# Reading the interface between a minibinder and YigI

The surface in front of us is a patch of beta strands, bordered by loops, on the bacterial medium/long-chain acyl-CoA thioesterase YigI. It mixes leucine, methionine, valine and threonine with several charged side chains, and a helical minibinder of 94 residues lies across it.

Here is the target: MDLSPRDPDWSDRVKASFASQKFMAHLGAQIAHLSPGAVDLELKMAPELTQQHGFFHAGATSAIADSAAGYAALSLFEAGAGVLTTEYKINLLNPASQTVLLARGRVIKPGRTLTIARSDVYGLDDGSQVHVATGLFTLMSVSGVKD

And here is the starting binder: GQEEVMDFLEMLENSFEEKLARAEEKEHEEEMEQLRKIIENIQEFRKKHKGGEAPEEEFYEEFQEFWREFMRLAYELAVIQEKIDEEEEEEKNQ

Folding the sequences together gives this model.
């Protein structure tokens, strides 16, 4: 499968889009890996991200999973195109009790209109990892500024 | 609310009209026909709910039916686009 980016500025565009996304900044998420069709997002534990018992809130887990898949898809889109998640399913596999979450977004099937990506979220503690969630995402390329 | 959904659908229609324009420039007839179906599907839903008069429950039930058909058409478009991409790649290798 050929994951060649269509936009020669893909890397800078993904980085700029991520940096401008206030929600990711609010969560404290960071890009941990970036290559064509592949984005890893890392999220450190913080009190505002937890449930009553100190686990990562499922909302935080789902947010980084979606963003990792979306940016993985965006890395392959033509210049000027944005990304819209049109369908997804996420299964929570284990409690997120670790100190870091790592979301690995990977394109499975690129396309000019629809891209299929998976995102896997891992909890990390001292060299061990736990598979916290897995999701399958349909990403749509949406063009142009209407206004 | 219904208004925000309708604004989203306007953006979506415009995005697909841009895709249609590109397909027209390249004279990809099957792609053009599928894109027209998608655009008509969006336009029909927007026209039906333009006034915001439907009860909220009815609006979202009808939106779900619309969205299922929209996605079915979008997946069919993806198949058509894959065929075009394969043909263009084969032509480049000749």

The binder's first helix meets target Leu84 and the stretch from Met140 to Ser143. Its third helix runs from target Thr86 and Glu87, across Leu114, to the loop holding Arg112 and Thr113. Every structure and every effect on binding here comes from computation, not experiment. Mutations are always in the binder, and each variant is built on and compared with the best design so far, which I call the working design.

## The charged rim and the first helix

Grafting Glu3 to Gln, His28 to Trp and Glu89 to Ala onto the starting binder improves its predicted grip on the target. Positions 3 and 89 make no lasting target contact before or after. Neither does His28, in a binder loop, but tryptophan there rests against target Arg112, a natural partner for a broad aromatic ring. Binder Arg22 also gains a salt bridge to target Glu78. This variant alone cannot divide the credit, and all three mutations enter the working design.

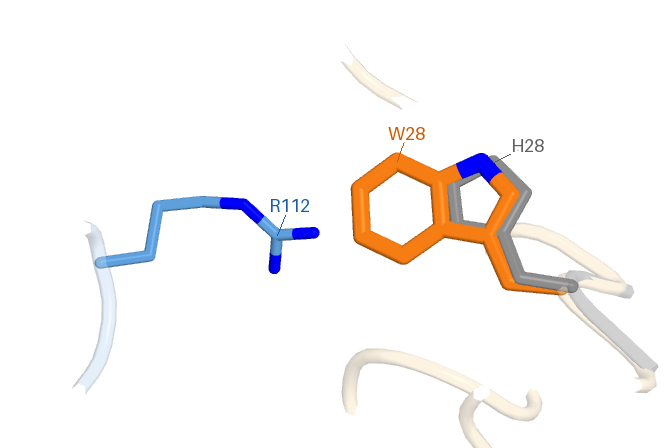
His28 to Trp beside target Arg112, with the old side chain gray, the new one orange and the target's residues blue. Dashes in these pictures mark polar contacts in a single prediction; the description keeps to bonds found in a majority of the models.

With Glu82 to Asp, the modeled complex stays about as strong as before. The shorter acid, on the third helix, still forms the salt bridge to target Lys109, so either length seems to serve. We keep Glu82.

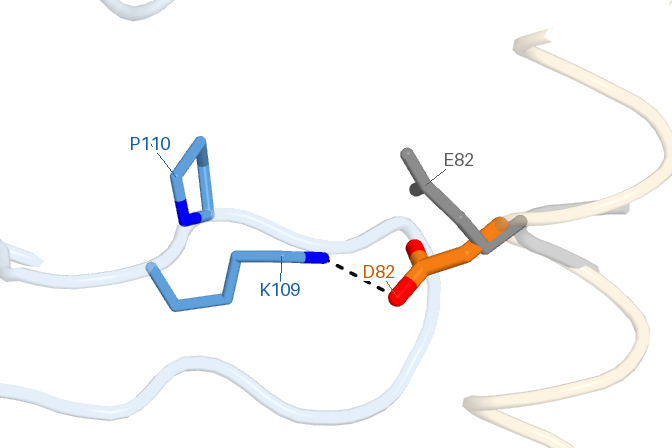
Glu82 to Asp, with target Lys109 and Pro110.

What is modeled next is Phe8 to Leu, Lys19 to Gly and Leu77 to Trp, and the combination appears to impair binding severely. Beforehand, Phe8 touches target Leu84, Lys19 hydrogen-bonds to the backbone of target Ser141, and Leu77 sits against target Thr113. Afterward, the binder cannot be placed reliably. Glycine might loosen the helix, or tryptophan might crowd the target loop, but we cannot single out a cause.

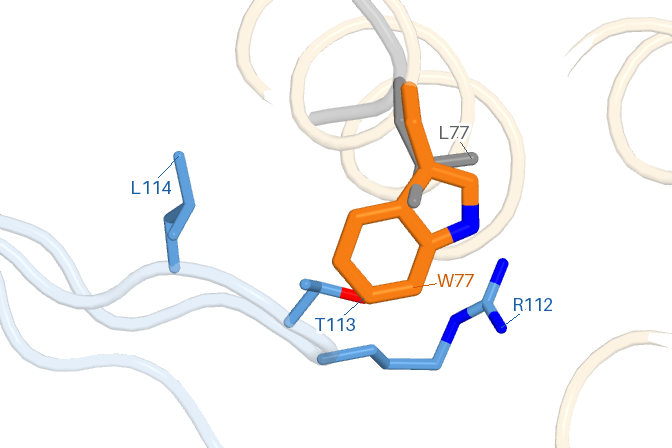
Leu77 to Trp, laid onto the earlier design's pose, with target Arg112, Thr113 and Leu114.

Carrying Met32 to Ala, the binder is essentially unchanged in predicted binding. Neither side chain at this second-helix position holds a contact with the target, which probably explains the indifference. Met32 stays.

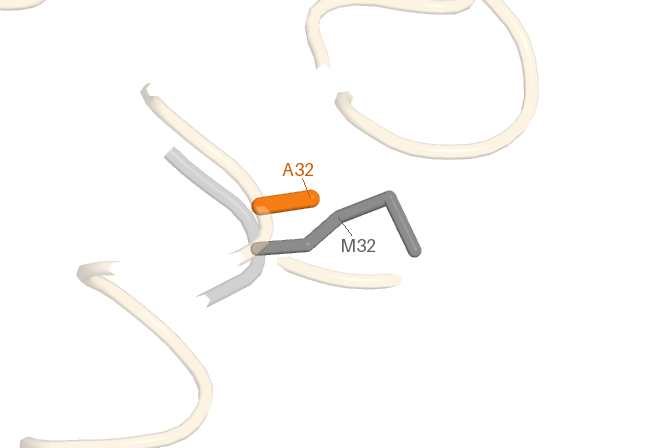
Met32 to Ala, with no target residue near enough to draw.

Introducing Met11 to Thr leaves the computed grip much as it was. In the working design, this first-helix methionine lies against target Val145, while threonine meets neighboring Gly144 instead. One contact seems to stand in for the other, and we retain methionine.

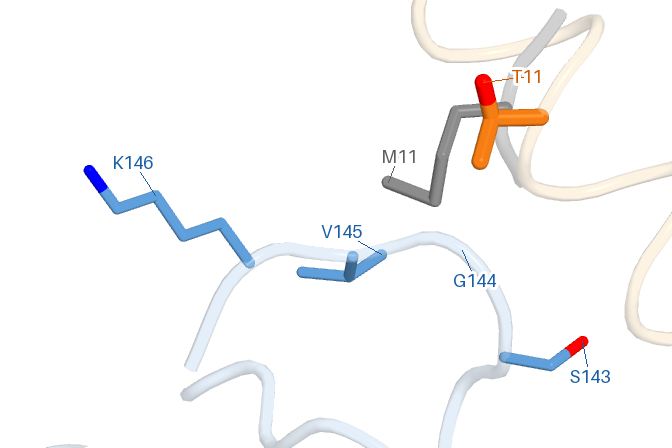
Met11 to Thr, alongside target Ser143 through Lys146.

Owing to Trp28 to Phe, the complex is predicted to weaken. The smaller ring only grazes target Arg112. That arginine also loses its salt bridge with binder Glu31 and its packing with binder Asp85, although it gains a bridge to binder Glu88. My inference is that an aromatic ring alone is insufficient, and that the breadth of tryptophan helps hold the arginine among its partners.

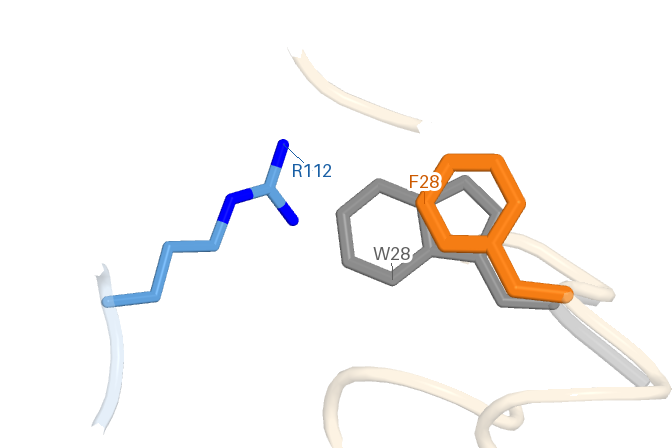
Trp28 to Phe, next to target Arg112.

Now we model Phe8 to Pro, Lys19 to Gln and Glu31 to Tyr, which together appear to impair binding greatly. Position 8 leaves target Leu84, although binder Leu12 picks up that contact. Position 19 trades its hydrogen bond to target Ser141 for a faint touch on Thr113, and position 31 gives up its bridge to target Arg112. Packing by binder Trp28, Tyr75 and Ala78 suffers too. Proline may distort the first helix, but the damage belongs to all three mutations as a set.

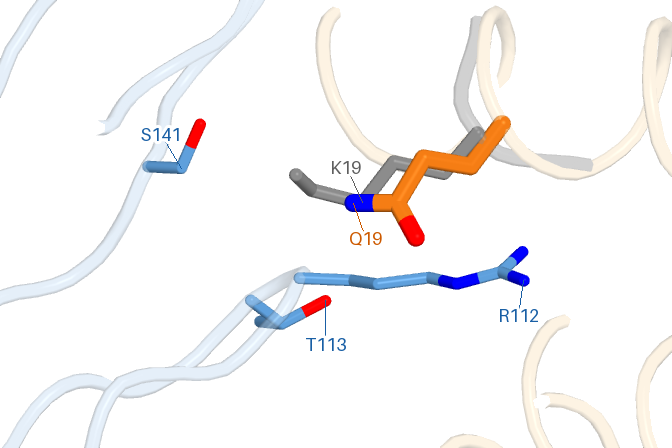
Lys19 to Gln, with target Arg112, Thr113 and Ser141.

With Glu18 to Arg, the binder about matches the working design in predicted binding. A hydrogen bond from this first-helix position to target Ser143 becomes a packing contact, and binder Ser15 stops packing against that serine. Since even a charge reversal is tolerated, the hydrogen bond looks dispensable. Glu18 remains.

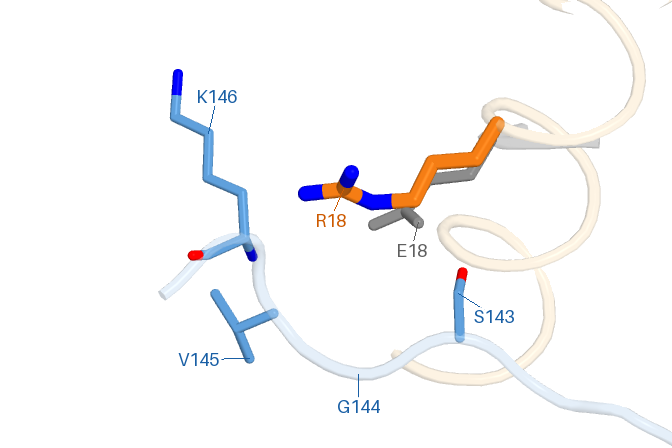
Glu18 to Arg, near target Ser143 through Lys146.

## Around the target loops at Thr113 and Ser143

Grafting Gln81 to Asp onto the working design sharply loosens its predicted grip. From the third helix, glutamine lies along target Arg112 and hydrogen-bonds to both the backbone and the side chain of target Thr113. Aspartate stays against the arginine and even forms a salt bridge with it, but those hydrogen bonds vanish, and binder Ala78 comes off target Leu114. The shorter side chain apparently cannot reach the threonine, and the new charge pair does not compensate.

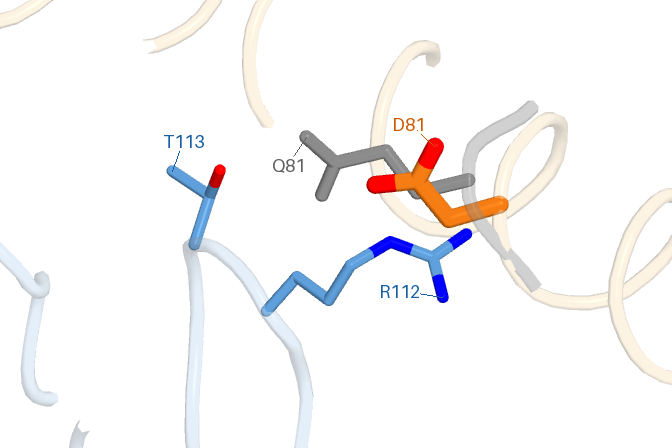
Gln81 to Asp, with target Arg112 and Thr113.

After Glu25 to Ala, the computed complex holds about as well as before. This first-helix position has no persistent target contact with either residue, so there seems little to gain or lose. We leave Glu25 in place.

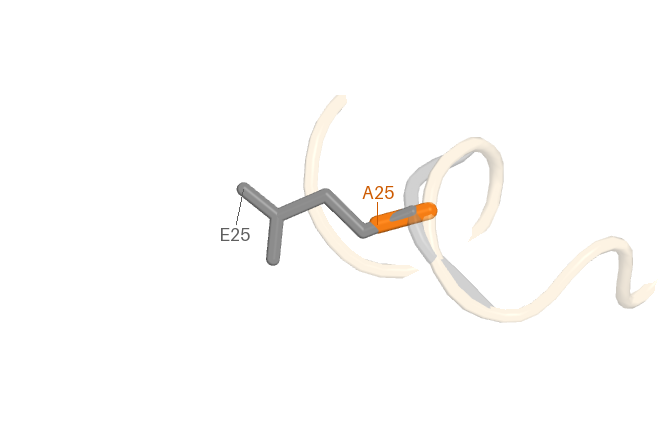
Glu25 to Ala, with no target residue within drawing distance.

Here the modeled mutation is Gln81 to Glu, and it appears to impair binding. Glutamate has the reach of glutamine and keeps both the contact with target Arg112 and the hydrogen bonds to Thr113, which may be why it costs less than aspartate. Binder Asp85 loses its packing against the arginine, but that also happens harmlessly with Glu82 to Asp. The contacts therefore leave this loss largely unexplained; perhaps a neutral amide is easier to bury here than a charge.

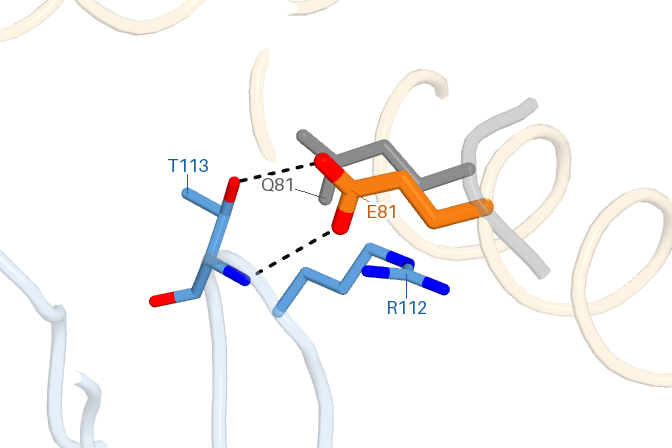
Gln81 to Glu, beside target Arg112 and Thr113.

Carrying Ser15 to Asp, the binder is expected to bind about as well as the working design. On the first helix, aspartate preserves the contact with target Val142 and the hydrogen bond to the backbone of Ser143, and swaps packing on that serine for a bond to its side chain. Meanwhile, binder Lys19 replaces binder Phe16 against target Thr113. The extra hydrogen bond brings no clear benefit, so Ser15 stays.

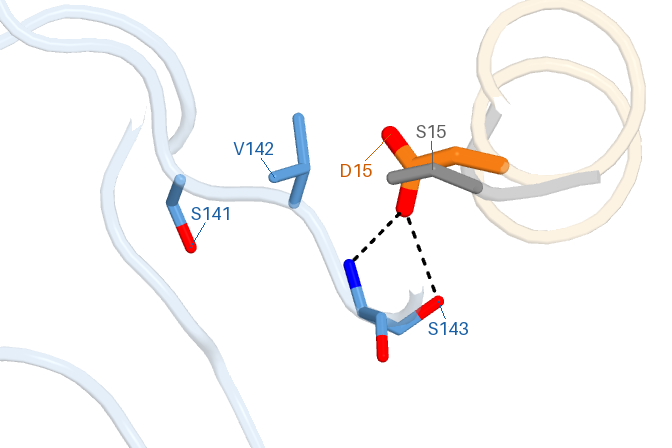
Ser15 to Asp, with target Ser141, Val142 and Ser143.

Putting Gln81 to Tyr into the working design greatly loosens its modeled grip. No trustworthy bound arrangement emerges, so we cannot say what replaces the glutamine's contacts with target Arg112 and Thr113. The ring may simply be too bulky. Glutamine thus outperforms a shorter acid, an acid of equal length and a large aromatic.

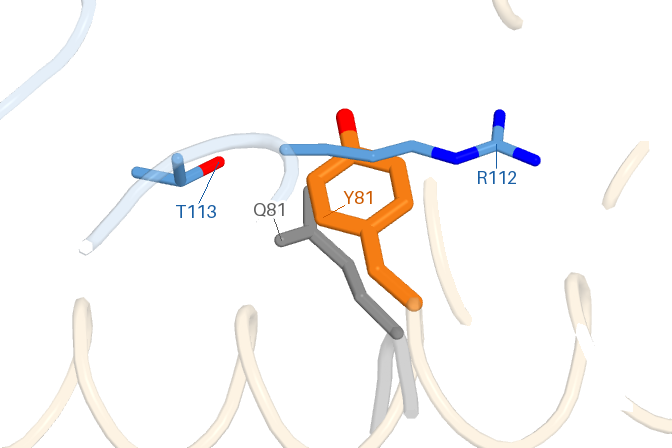
Gln81 to Tyr, near target Arg112 and Thr113.

## The strand face and the surroundings of target Arg112

Owing to Leu12 to Asn, Glu31 to Lys and Met71 to Tyr, the predicted complex weakens drastically. In the working design, Leu12 brushes target Met140 and Val142, Glu31 pairs with target Arg112, and Met71 covers target Thr86 and Glu87. The variant has no dependable placement from which to read new contacts. Lysine could repel the arginine and tyrosine could crowd the strand, but neither idea is tested alone.

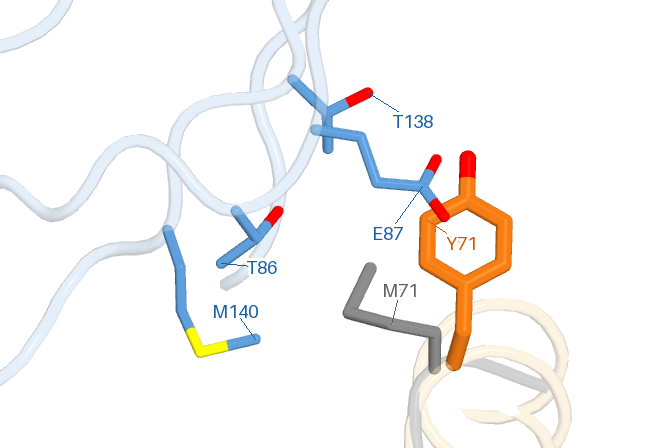
Met71 to Tyr, laid onto the earlier design's pose, with target Thr86, Glu87, Thr138 and Met140.

What is modeled now is Phe8 to Leu by itself, and it appears to enhance binding. Phenylalanine rests on target Leu84, whereas leucine hardly reaches it. Elsewhere, though, binder Met11 gains contact with target Val142, and binder Trp67 gains a hydrogen bond to the backbone of target Thr86. A smaller side chain that still favors a helix, as proline does not, may let the binder settle more closely. Leu8 joins the working design. Notice that its earlier failure alongside Gly19 and Trp77 probably reflects those companions.

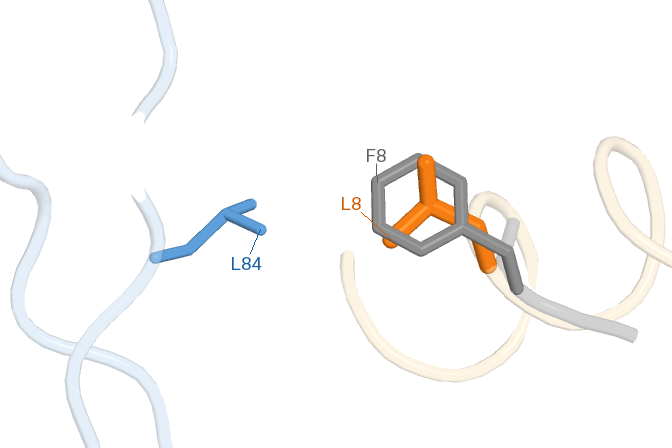
Phe8 to Leu, next to target Leu84.

Bearing Glu31 to Asp, the binder falls below this new working design in predicted binding. The salt bridge from the second helix to target Arg112 survives. However, binder Gln81 loses its hydrogen bond to the backbone of target Thr113, and binder Asp85 no longer packs against the arginine. A shorter acid may keep its bridge only by disturbing the fit around this loop, and we retain Glu31.

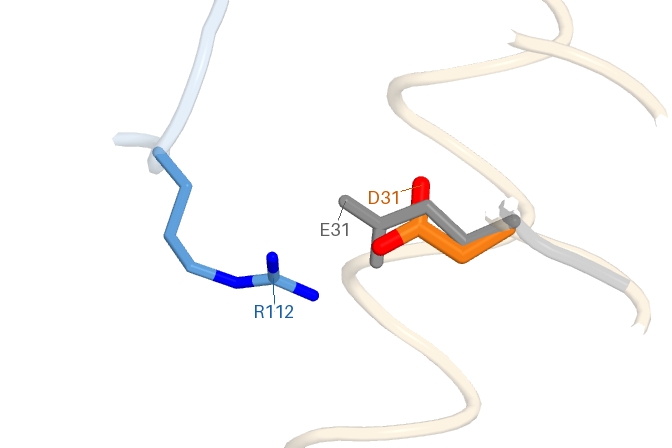
Glu31 to Asp, with target Arg112.

Grafting Trp28 to His onto the working design loosens its computed grip. Restoring the original residue removes the packing against target Arg112 and supplies no lasting contact in return. This isolates one of the three mutations we first adopted, and supports a contribution from the tryptophan itself. Trp28 stays.

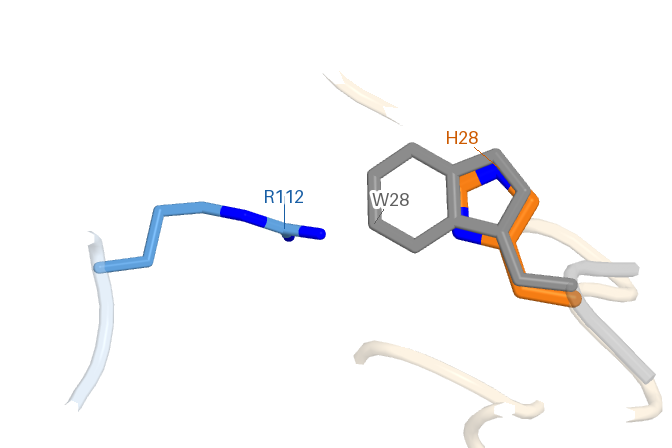
Trp28 to His, beside target Arg112.

Owing to Glu31 to Arg, Met71 to Arg and Leu77 to Ile, the modeled complex weakens severely. The original residues meet target Arg112, the Thr86 and Glu87 pair, and Thr113, respectively, but the variant's position on the target is too uncertain to interpret. Once again a positive charge replaces an acidic partner of the arginine. Repulsion is plausible, although either third-helix mutation could also be responsible.

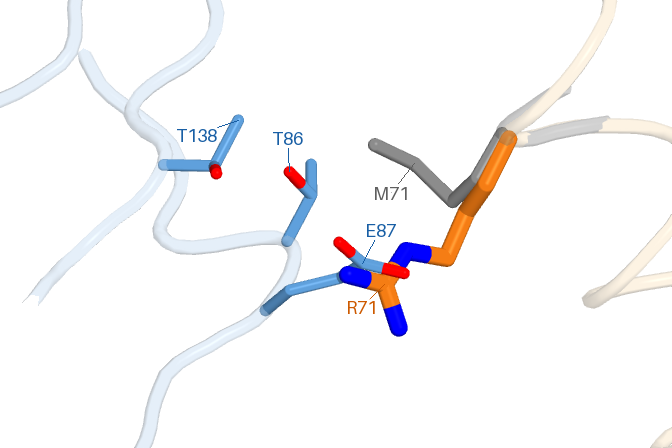
Met71 to Arg, laid onto the earlier design's pose, with target Thr86, Glu87 and Thr138.

## The whole interface

The best design overall carries Glu3 to Gln, Phe8 to Leu, His28 to Trp and Glu89 to Ala. It is predicted to bind far better than the starting binder, and its interface is modeled with confidence.

Here is its sequence: GQQEVMDLLEMLENSFEEKLARAEEKEWEEEMEQLRKIIENIQEFRKKHKGGEAPEEEFYEEFQEFWREFMRLAYELAVIQEKIDEEEAEEKNQ

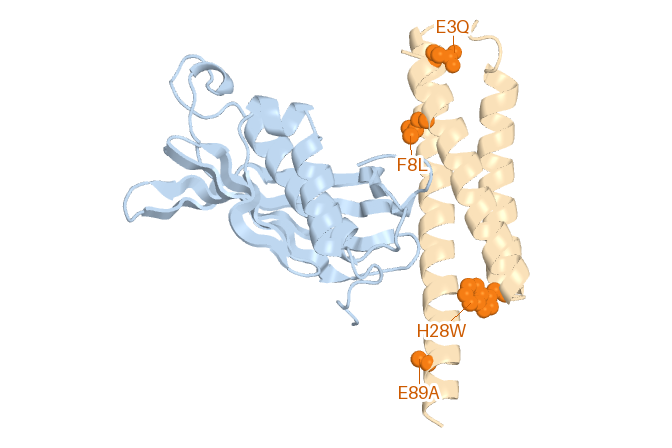
The final complex, with the target pale blue, the binder pale orange and side chains that differ from the start as orange spheres.

So what does YigI want from a binder? Most clearly, the predictions favor a close fit around target Arg112 and Thr113. On the binder, that means a broad tryptophan ring at 28, an acid with glutamate's reach at 31, and a neutral, hydrogen-bonding glutamine at 81. At binder position 8, they prefer leucine to phenylalanine.

Across the strands and adjoining loop, the modeled interface rests on the binder's hydrophobic and aromatic Phe16, Trp67, Phe70, Met71, Tyr75, Leu77 and Ala78, although none is tested alone. Binder Arg22, Glu82 and Asp85 add salt bridges, and positions 11, 15, 18, 25, 32 and 82 tolerate the substitutions tried.

The predictions argue against smaller rings at 28, a shorter acid at 31, and acids or tyrosine at 81. More tentatively, because these come only in combinations, they discourage proline or glycine in the first helix, a positive charge at 31, and bulkier residues at 71 or 77.